Designing a minibinder against a Pirellulaceae carboxypeptidase regulatory-like domain

The surface covered by the binder was a short stretch of strand bearing a methionine and a tyrosine, flanked by loops. One loop offered acidic side chains, and another an arginine set between glycines. This surface belonged to our target, a carboxypeptidase regulatory-like domain-containing protein from Pirellulaceae. All the complexes described here were modelled, and every binding outcome was predicted from them rather than measured.

Here is the target sequence: MFGCLSLGLLLLTGCGGAATGSVEGTVTVNGAPVNGLELEFVPVAGGGSSMGYTANGGKYQLIVGRGNDQIPTGEYKVAIRVFTEDPNLEIPKFKLGPNYAKLEETELRGTVNGGENTINFDLETKK

And here is the starting binder, with 85 residues in four helices: SRLRRAVRRLLDLLREEVESSDPALVEETVEAYARVARLAEAASGRTAELAARAVRLLRYSEYKYRRDPEAFLRAVEKYRRKVLA

Predicted starting complex, target first:
């Protein structure tokens, strides 16, 4: 049935150019790349989160599900926190404050455009 | 309980997504993760703690086993036993 009812909502009007992009980047803390971090990107406009995990020199790539690297374009809130649940990951010896680690308080933002996006984060801990 | 049903729904969706490779299921799994996380946050007790950890570890397992569907499905079954047993 192609006749659309009056949908009360057009959550996705993916017409036009690239509606998605890929995201990769590097996270540094106090100037040094850090492995063992979890990144959560959540669209400001609402919707589901995409996750990244730093490894091999602080590098991450966002995914949604297994192996899907295509993330809707738009503005994102970003939370970055230490991920401690894999014994094979190097665990950082510092903690990140809620201004990075909590989605409700995070200062971190990212803009995802069509195509390939490199988004780096340079974080600082307090002494 | 609502939390246990949400966990079961999430785990079933994760299995189905791997087996079918249907991209529409990816969005459903993301919503299912969010529902479990909200219900676990609103609850207390052992099941809520296990469910919250399972969400984080399953999201990480999607990354870790992105090229190894059998390993991912083993993780799904592991957390089914840990949370729902």
């Amino acid at each position: 049935m192609f006749g659309c009812l009056s949908l009360g909502l057009l959550l996705l009007t993916g017409c036009g150019g690239a509606a998605t992009g890929s995201v990769e980047g590097t996270v540094t803390v106090n100037g040094a790349p850090v492995n063992g971090l979890e990144l959560e990107f959540v669209p400001v406009a609402g919707g589901g989160s995409s996750m990244g995990y730093t490894a091999n020199g602080g590098k991450y790539q966002l995914i949604v599900g297994r192996g899907n690297d295509q993330i809707p374009t738009g503005e994102y809130k970003v939370a970055i926190r230490v991920f401690t649940e894999d014994p094979n990951l190097e665990i950082p010896k510092f903690k990140l404050g809620p201004n990075y680690a909590k989605l409700e308080e995070t200062e971190l933002r990212g803009t995802v455009n069509g195509g390939e996006n490199t988004i780096n984060f340079d974080l600082e801990t307090k002494k | 309980s609502r939390l246990r049903r949400a966990v079961r729904r999430l785990l079933d969706l994760l299995r189905e997504e791997v087996e079918s490779s249907d991209p529409a299921l990816v969005e459903e799994t993301v919503e299912a993760y969010a529902r479990v996380a909200r219900l676990a946050e609103a609850a207390s007790g052992r099941t809520a703690e296990l469910a919250a950890r399972a969400v984080r570890l399953l999201r990480y397992s999607e990354y870790k086993y992105r090229r190894d569907p059998e390993a991912f499905l083993r993780a799904v079954e592991k957390y089914r036993r840990k949370v729902l047993a």

The binder's third helix lay across the site, while its other helices and the loop after the third met the target's loops. Each variant was made from the best design so far, which I'll call the parent. Residues belong to the binder unless I assign them to the target.

The first variant changed V to H at positions 26 and 30, and Y to R at position 60. The valines, in the second helix, rested against target V64 and G48 respectively. Y60, in the third, lay against target Y53, F83 and D86, hydrogen-bonding to that aspartate and, through backbone, to that tyrosine. Predicted binding was greatly reduced, and the binder could not be placed reliably. Losing such a well-connected ring may have mattered, but the histidines could also have contributed.

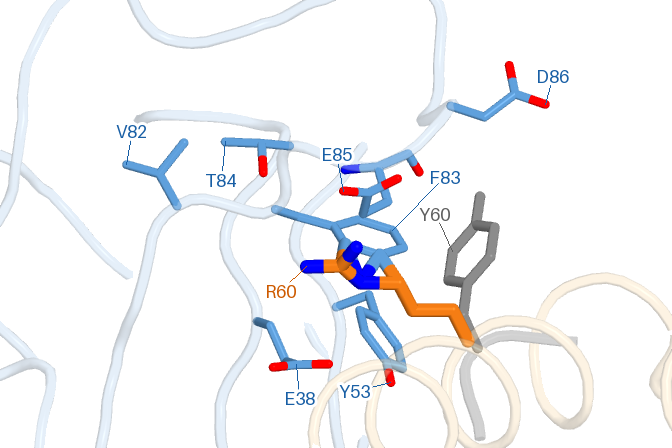
Y to R at position 60 near target Y53, F83 and D86, with the old side chain gray, the new one orange and target residues blue. Throughout, dashed lines are the polar contacts of just the one model drawn; only those that persist from model to model count as bonds in the text.

Again from the starting design came V to I at position 26, where the valine touched target V64. The modelled interface improved, and this variant became the parent. Isoleucine kept that contact and also reached target N68. Its extra carbon probably filled a little more space against the loop while preserving valine's branched, nonpolar character.

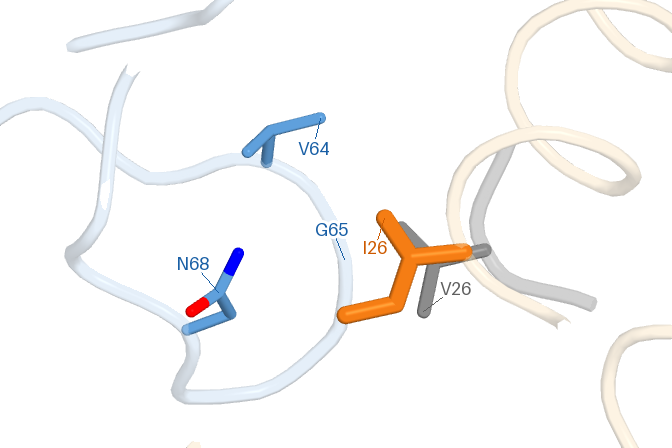
V to I at position 26, beside target V64, G65 and N68.

With I26 carried forward, the next changes were V to S at position 18, R to I at position 59 and Y to F at position 63. V18 grazed target R66, R59 hydrogen-bonded to target S49 and lay along target M51, and Y63 met target Y53 and I63. The predicted loss was large, leaving no dependable model of the complex. Isoleucine cannot make arginine's side-chain hydrogen bonds, which was one possible cause.

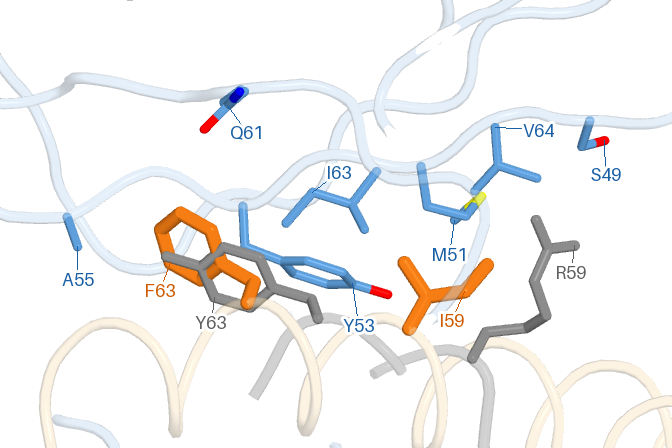
R to I at position 59 and Y to F at position 63, with target S49, M51, Y53 and I63.

Another variant combined V to R at position 30, R to L at position 53 and R to P at position 66. V30 touched target G48, R53 formed a salt bridge with target E85, and the binder's R66 shared a backbone hydrogen bond with the target's R66. Predicted affinity decreased sharply. R30 hydrogen-bonded to target G48 and S50, and R56 gained a salt bridge to target E38, but L53 and P66 merely touched their partners. The new polar contacts apparently did not make up for those lost.

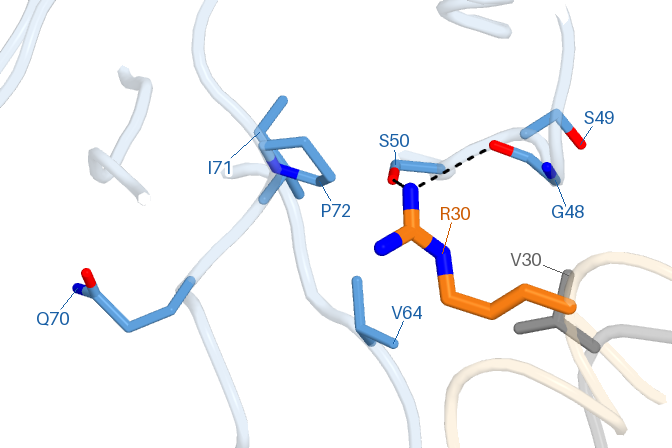
V to R at position 30, among target G48, S50 and V64.

Then came L to E at position 57 alone, replacing a third-helix leucine that leaned on target E85. The modelled interface deteriorated badly. Despite added contacts from R56 and E62, the glutamate sat against target E85, and repulsion between the acids was a plausible cost in this setting.

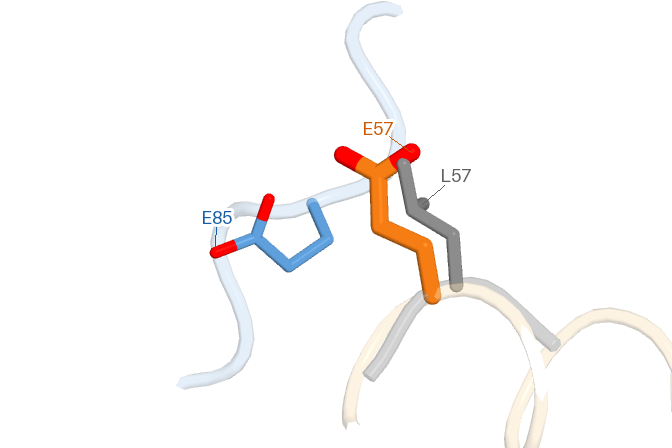
L to E at position 57, next to target E85.

At the start of the fourth helix, P to D at position 69 replaced a proline that only brushed target R66. Predicted binding was reduced. The aspartate formed a salt bridge with that arginine, and E62 and Y65 gained hydrogen bonds to it, while R59 lost its bond to the backbone of target S49. The binder may have shifted toward one loop at the expense of another, though the contacts did not clearly explain the result.

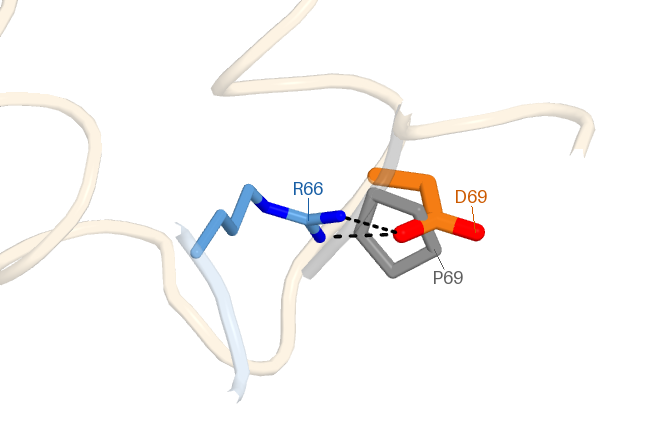
P to D at position 69, next to target R66.

The parent next received E to G at position 17, R to D at position 53 and F to L at position 72. E17 skimmed target R66, F72 pressed against it, and R53 paired with target E85. A large predicted loss followed, and the binder's position became uncertain. An acid facing target E85, a helix-weakening glycine and the missing ring were all possible causes.

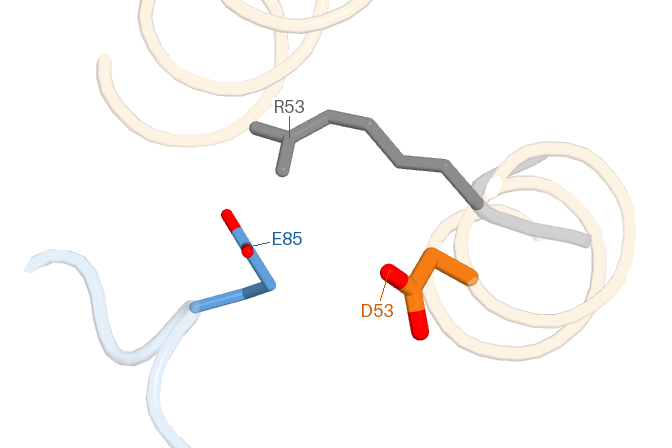
R to D at position 53, with target E85.

In the third helix, Y to I at position 63 replaced the ring lying against target Y53 and I63. Predicted affinity decreased steeply. Isoleucine still touched both residues, and E62 gained a bond to the backbone of target R66, but Y60 lost its backbone hydrogen bond with target Y53. The broad tyrosine had probably helped seat the helix against the strand in a way the shorter, branched residue could not.

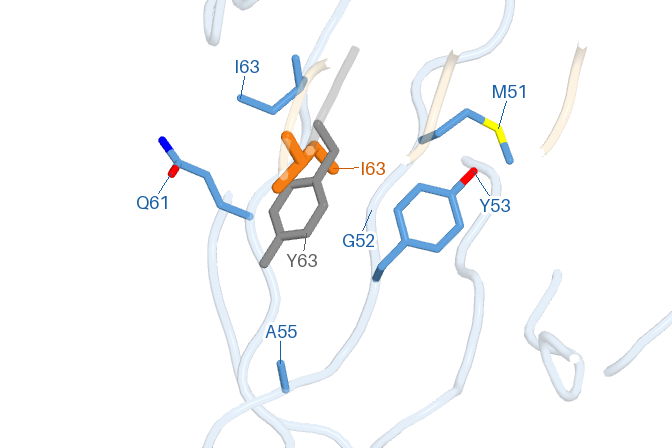
Y to I at position 63, facing target M51, Y53 and I63.

The following variant carried V to Y at position 30, R to K at position 53 and R to G at position 59. The valine had met target G48, R53 target E85, and R59 target S49 and M51. Predicted binding was much reduced, and no trustworthy arrangement emerged. Tyrosine may have crowded the target loop, while glycine removed the side chain at 59 altogether.

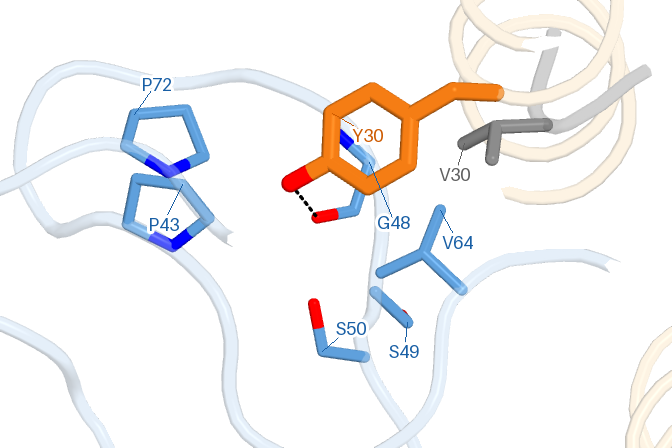
V to Y at position 30, near target G48, S49 and V64.

Next were R to T at position 59, Y to F at position 60 and R to H at position 66. Among their contacts, the old residues hydrogen-bonded with target S49, D86 and R66 respectively. The result was a heavy predicted loss, with no reliable contacts to inspect. Threonine's short reach and phenylalanine's missing hydroxyl could both have cost hydrogen bonds.

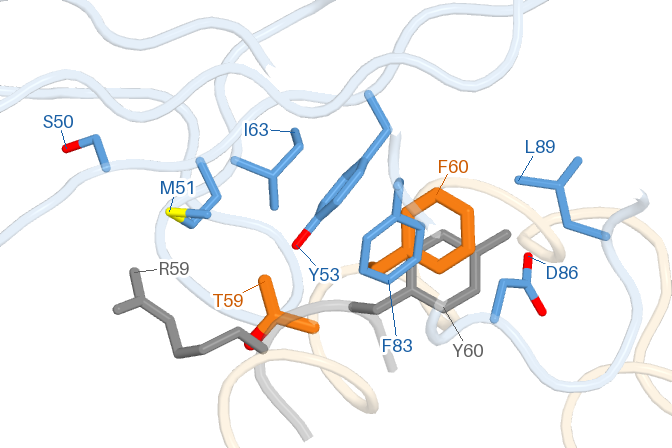
Y to F at position 60 and R to T at position 59, with target M51, Y53, F83 and D86.

Y to F at position 60 also appeared with E to L at position 17 and F to I at position 72. Y60 spanned the target's strand and acidic loop, while F72 and, marginally, E17 touched target R66. Predicted affinity decreased greatly, and the binding geometry was unresolved. The hydroxyl was again a suspect, as was the ring at 72, since aromatic faces suit arginine's flat, charged group.

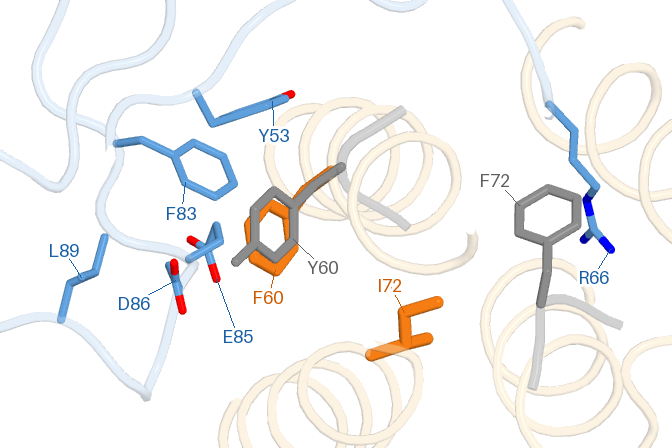
Y to F at position 60 and F to I at position 72, with target Y53, R66, F83 and D86.

Along the third helix came R to K at position 56, R to T at position 59 and K to D at position 64. R56 formed a salt bridge with target E85, R59 engaged target S49 and M51, and K64 had no consistent partner in this parent. Predicted binding was severely reduced, without a credible placement. Removing positive charge from a helix facing an acidic loop may have contributed.

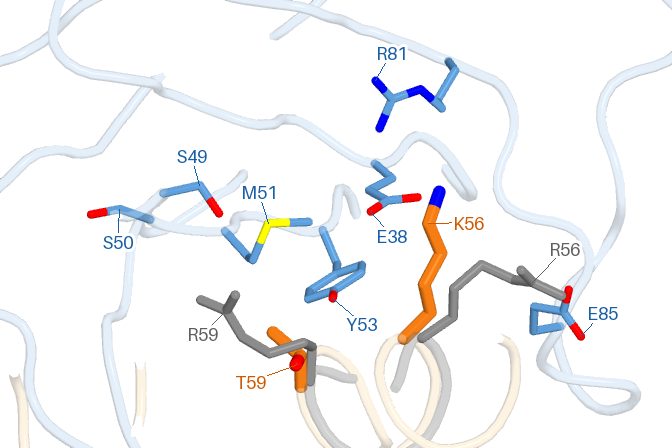
R to T at position 59 and R to K at position 56, overlaid on the parent's pose near target S49, M51 and E85.

In the binder's loop, one variant changed Y to F at position 65, R to K at position 67 and D to L at position 68. Each old residue made only glancing contact with target R66. There was a large predicted loss, and the complex could not be modelled with confidence. Such light contacts did not explain it, but perhaps these residues shaped the loop itself.

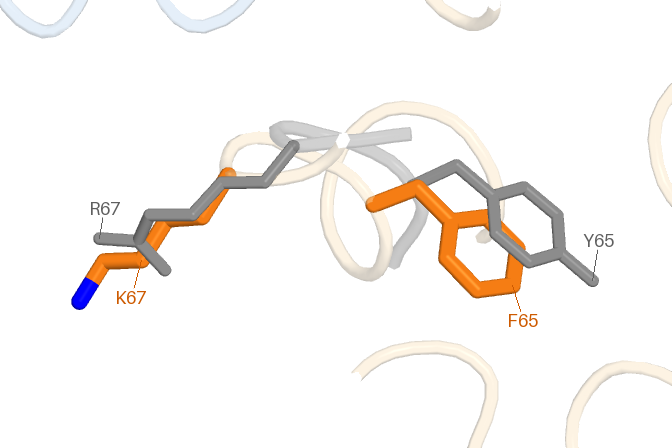
Y to F at position 65 and R to K at position 67, with no target residue near enough to draw.

Another combination was I to V at position 26, V to H at position 30 and R to P at position 66. I26 touched target V64 and N68, V30 touched target G48, and binder R66 had its backbone bond to target R66. The modelled interface deteriorated markedly. H30 and Y63 gained hydrogen bonds to the target's backbone, but V26 and P66 scarcely reached their partners, E62 left target G65, and F72 left target R66. The binder seemed to have loosened its hold on that whole loop.

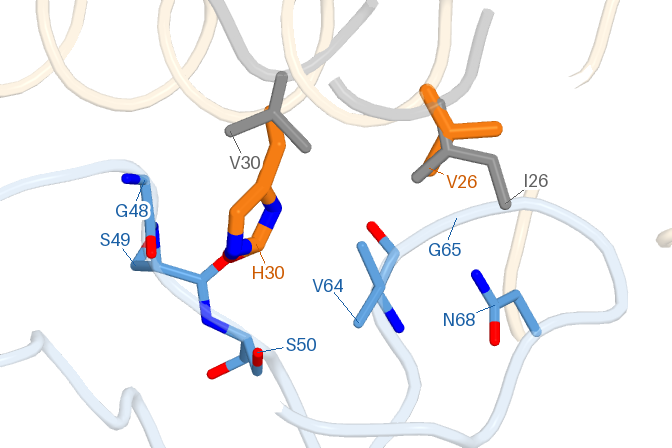
V to H at position 30 and I to V at position 26, with target G48, S49, V64 and N68.

Then came V to I at position 18, R to H at position 56 and Y to F at position 60. V18 lay at the fringe of target R66, R56 paired with target E85, and Y60 met target Y53, F83 and D86. Predicted affinity decreased substantially, leaving the binder's placement in doubt. A mostly neutral histidine and a ring without its hydroxyl probably suited the acidic loop poorly, though neither was tested alone.

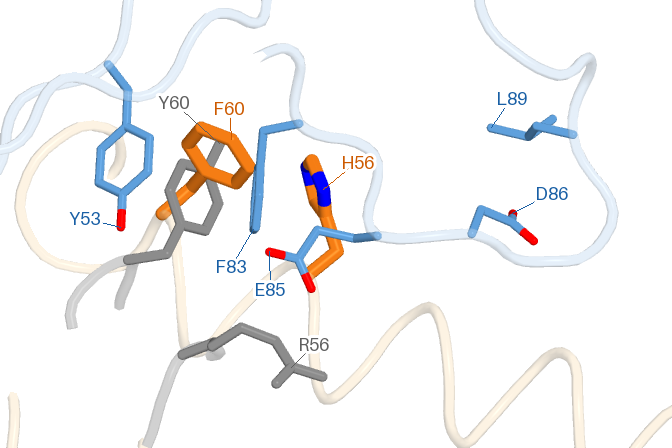
Y to F at position 60 and R to H at position 56, near target Y53, E85 and D86.

The parent, still carrying only I26, then received L to E at position 57, R to P at position 66 and P to D at position 69. L57 rested on target E85, binder R66 shared a backbone bond with target R66, and P69 brushed that same target arginine. Predicted binding improved, and all three changes were kept. D69 formed a salt bridge with target R66, P66 retained the backbone bond, and Y65 added another, while E57 remained near the like charge of target E85.

Notice that E57 and D69 had each brought a predicted loss alone, and P66 had appeared only in losing combinations. Here the D69 salt bridge coexisted with the bond from R59 to the backbone of target S49. Moving the proline may have reshaped the binder's loop to allow both, but no single change could be credited.

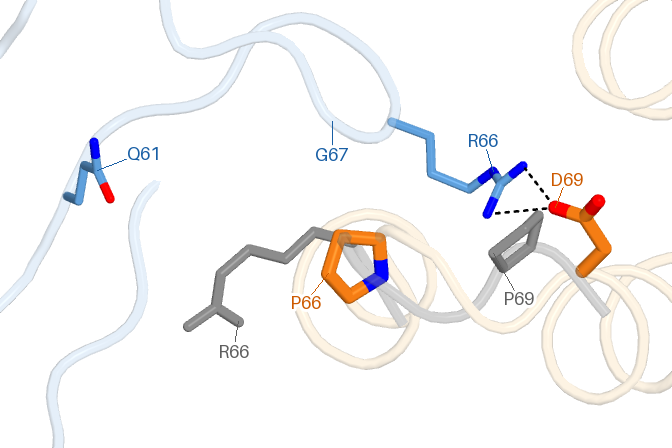
R to P at position 66 and P to D at position 69, with target Q61, R66 and G67.

That variant was the best overall, with I26, E57, P66 and D69 together giving a predicted gain over the start. Here is its sequence: SRLRRAVRRLLDLLREEVESSDPALIEETVEAYARVARLAEAASGRTAELAARAVRELRYSEYKYPRDDEAFLRAVEKYRRKVLA

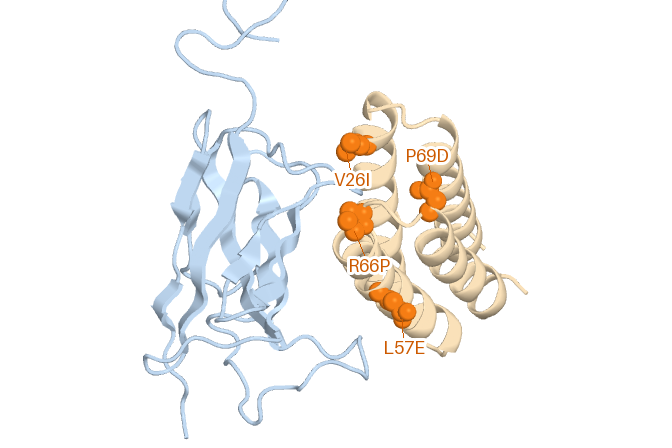
The whole final complex, with the target pale blue, the binder pale orange and side chains that differ from the start as orange spheres.

So what did this target want? The predictions favored a helix with tyrosines at 60 and 63 against target Y53, a long hydrogen-bond donor at 59 for target S49, and positive side chains at 53, 56 and 64 facing target E85 and D86. Of these, only position 63 was tested alone, so the case for the others rested on contacts and combined changes. Alongside that helix, the predictions favored modest nonpolar residues, isoleucine at 26 and valine at 30. Around target R66, they favored an aromatic ring at 72, backbone hydrogen bonds from 65 and 66, and an acid at 69 when accompanied by P66 and E57.

They went against combinations that put bulky residues at 30, shortened R59 or replaced Y60, against isoleucine at 63, and against an acid introduced alone at 57 or 69. Extra hydrogen bonds were not enough in themselves: the predicted gains came when the binder extended its hold on the target's arginine-bearing loop while its third helix stayed seated on the strand.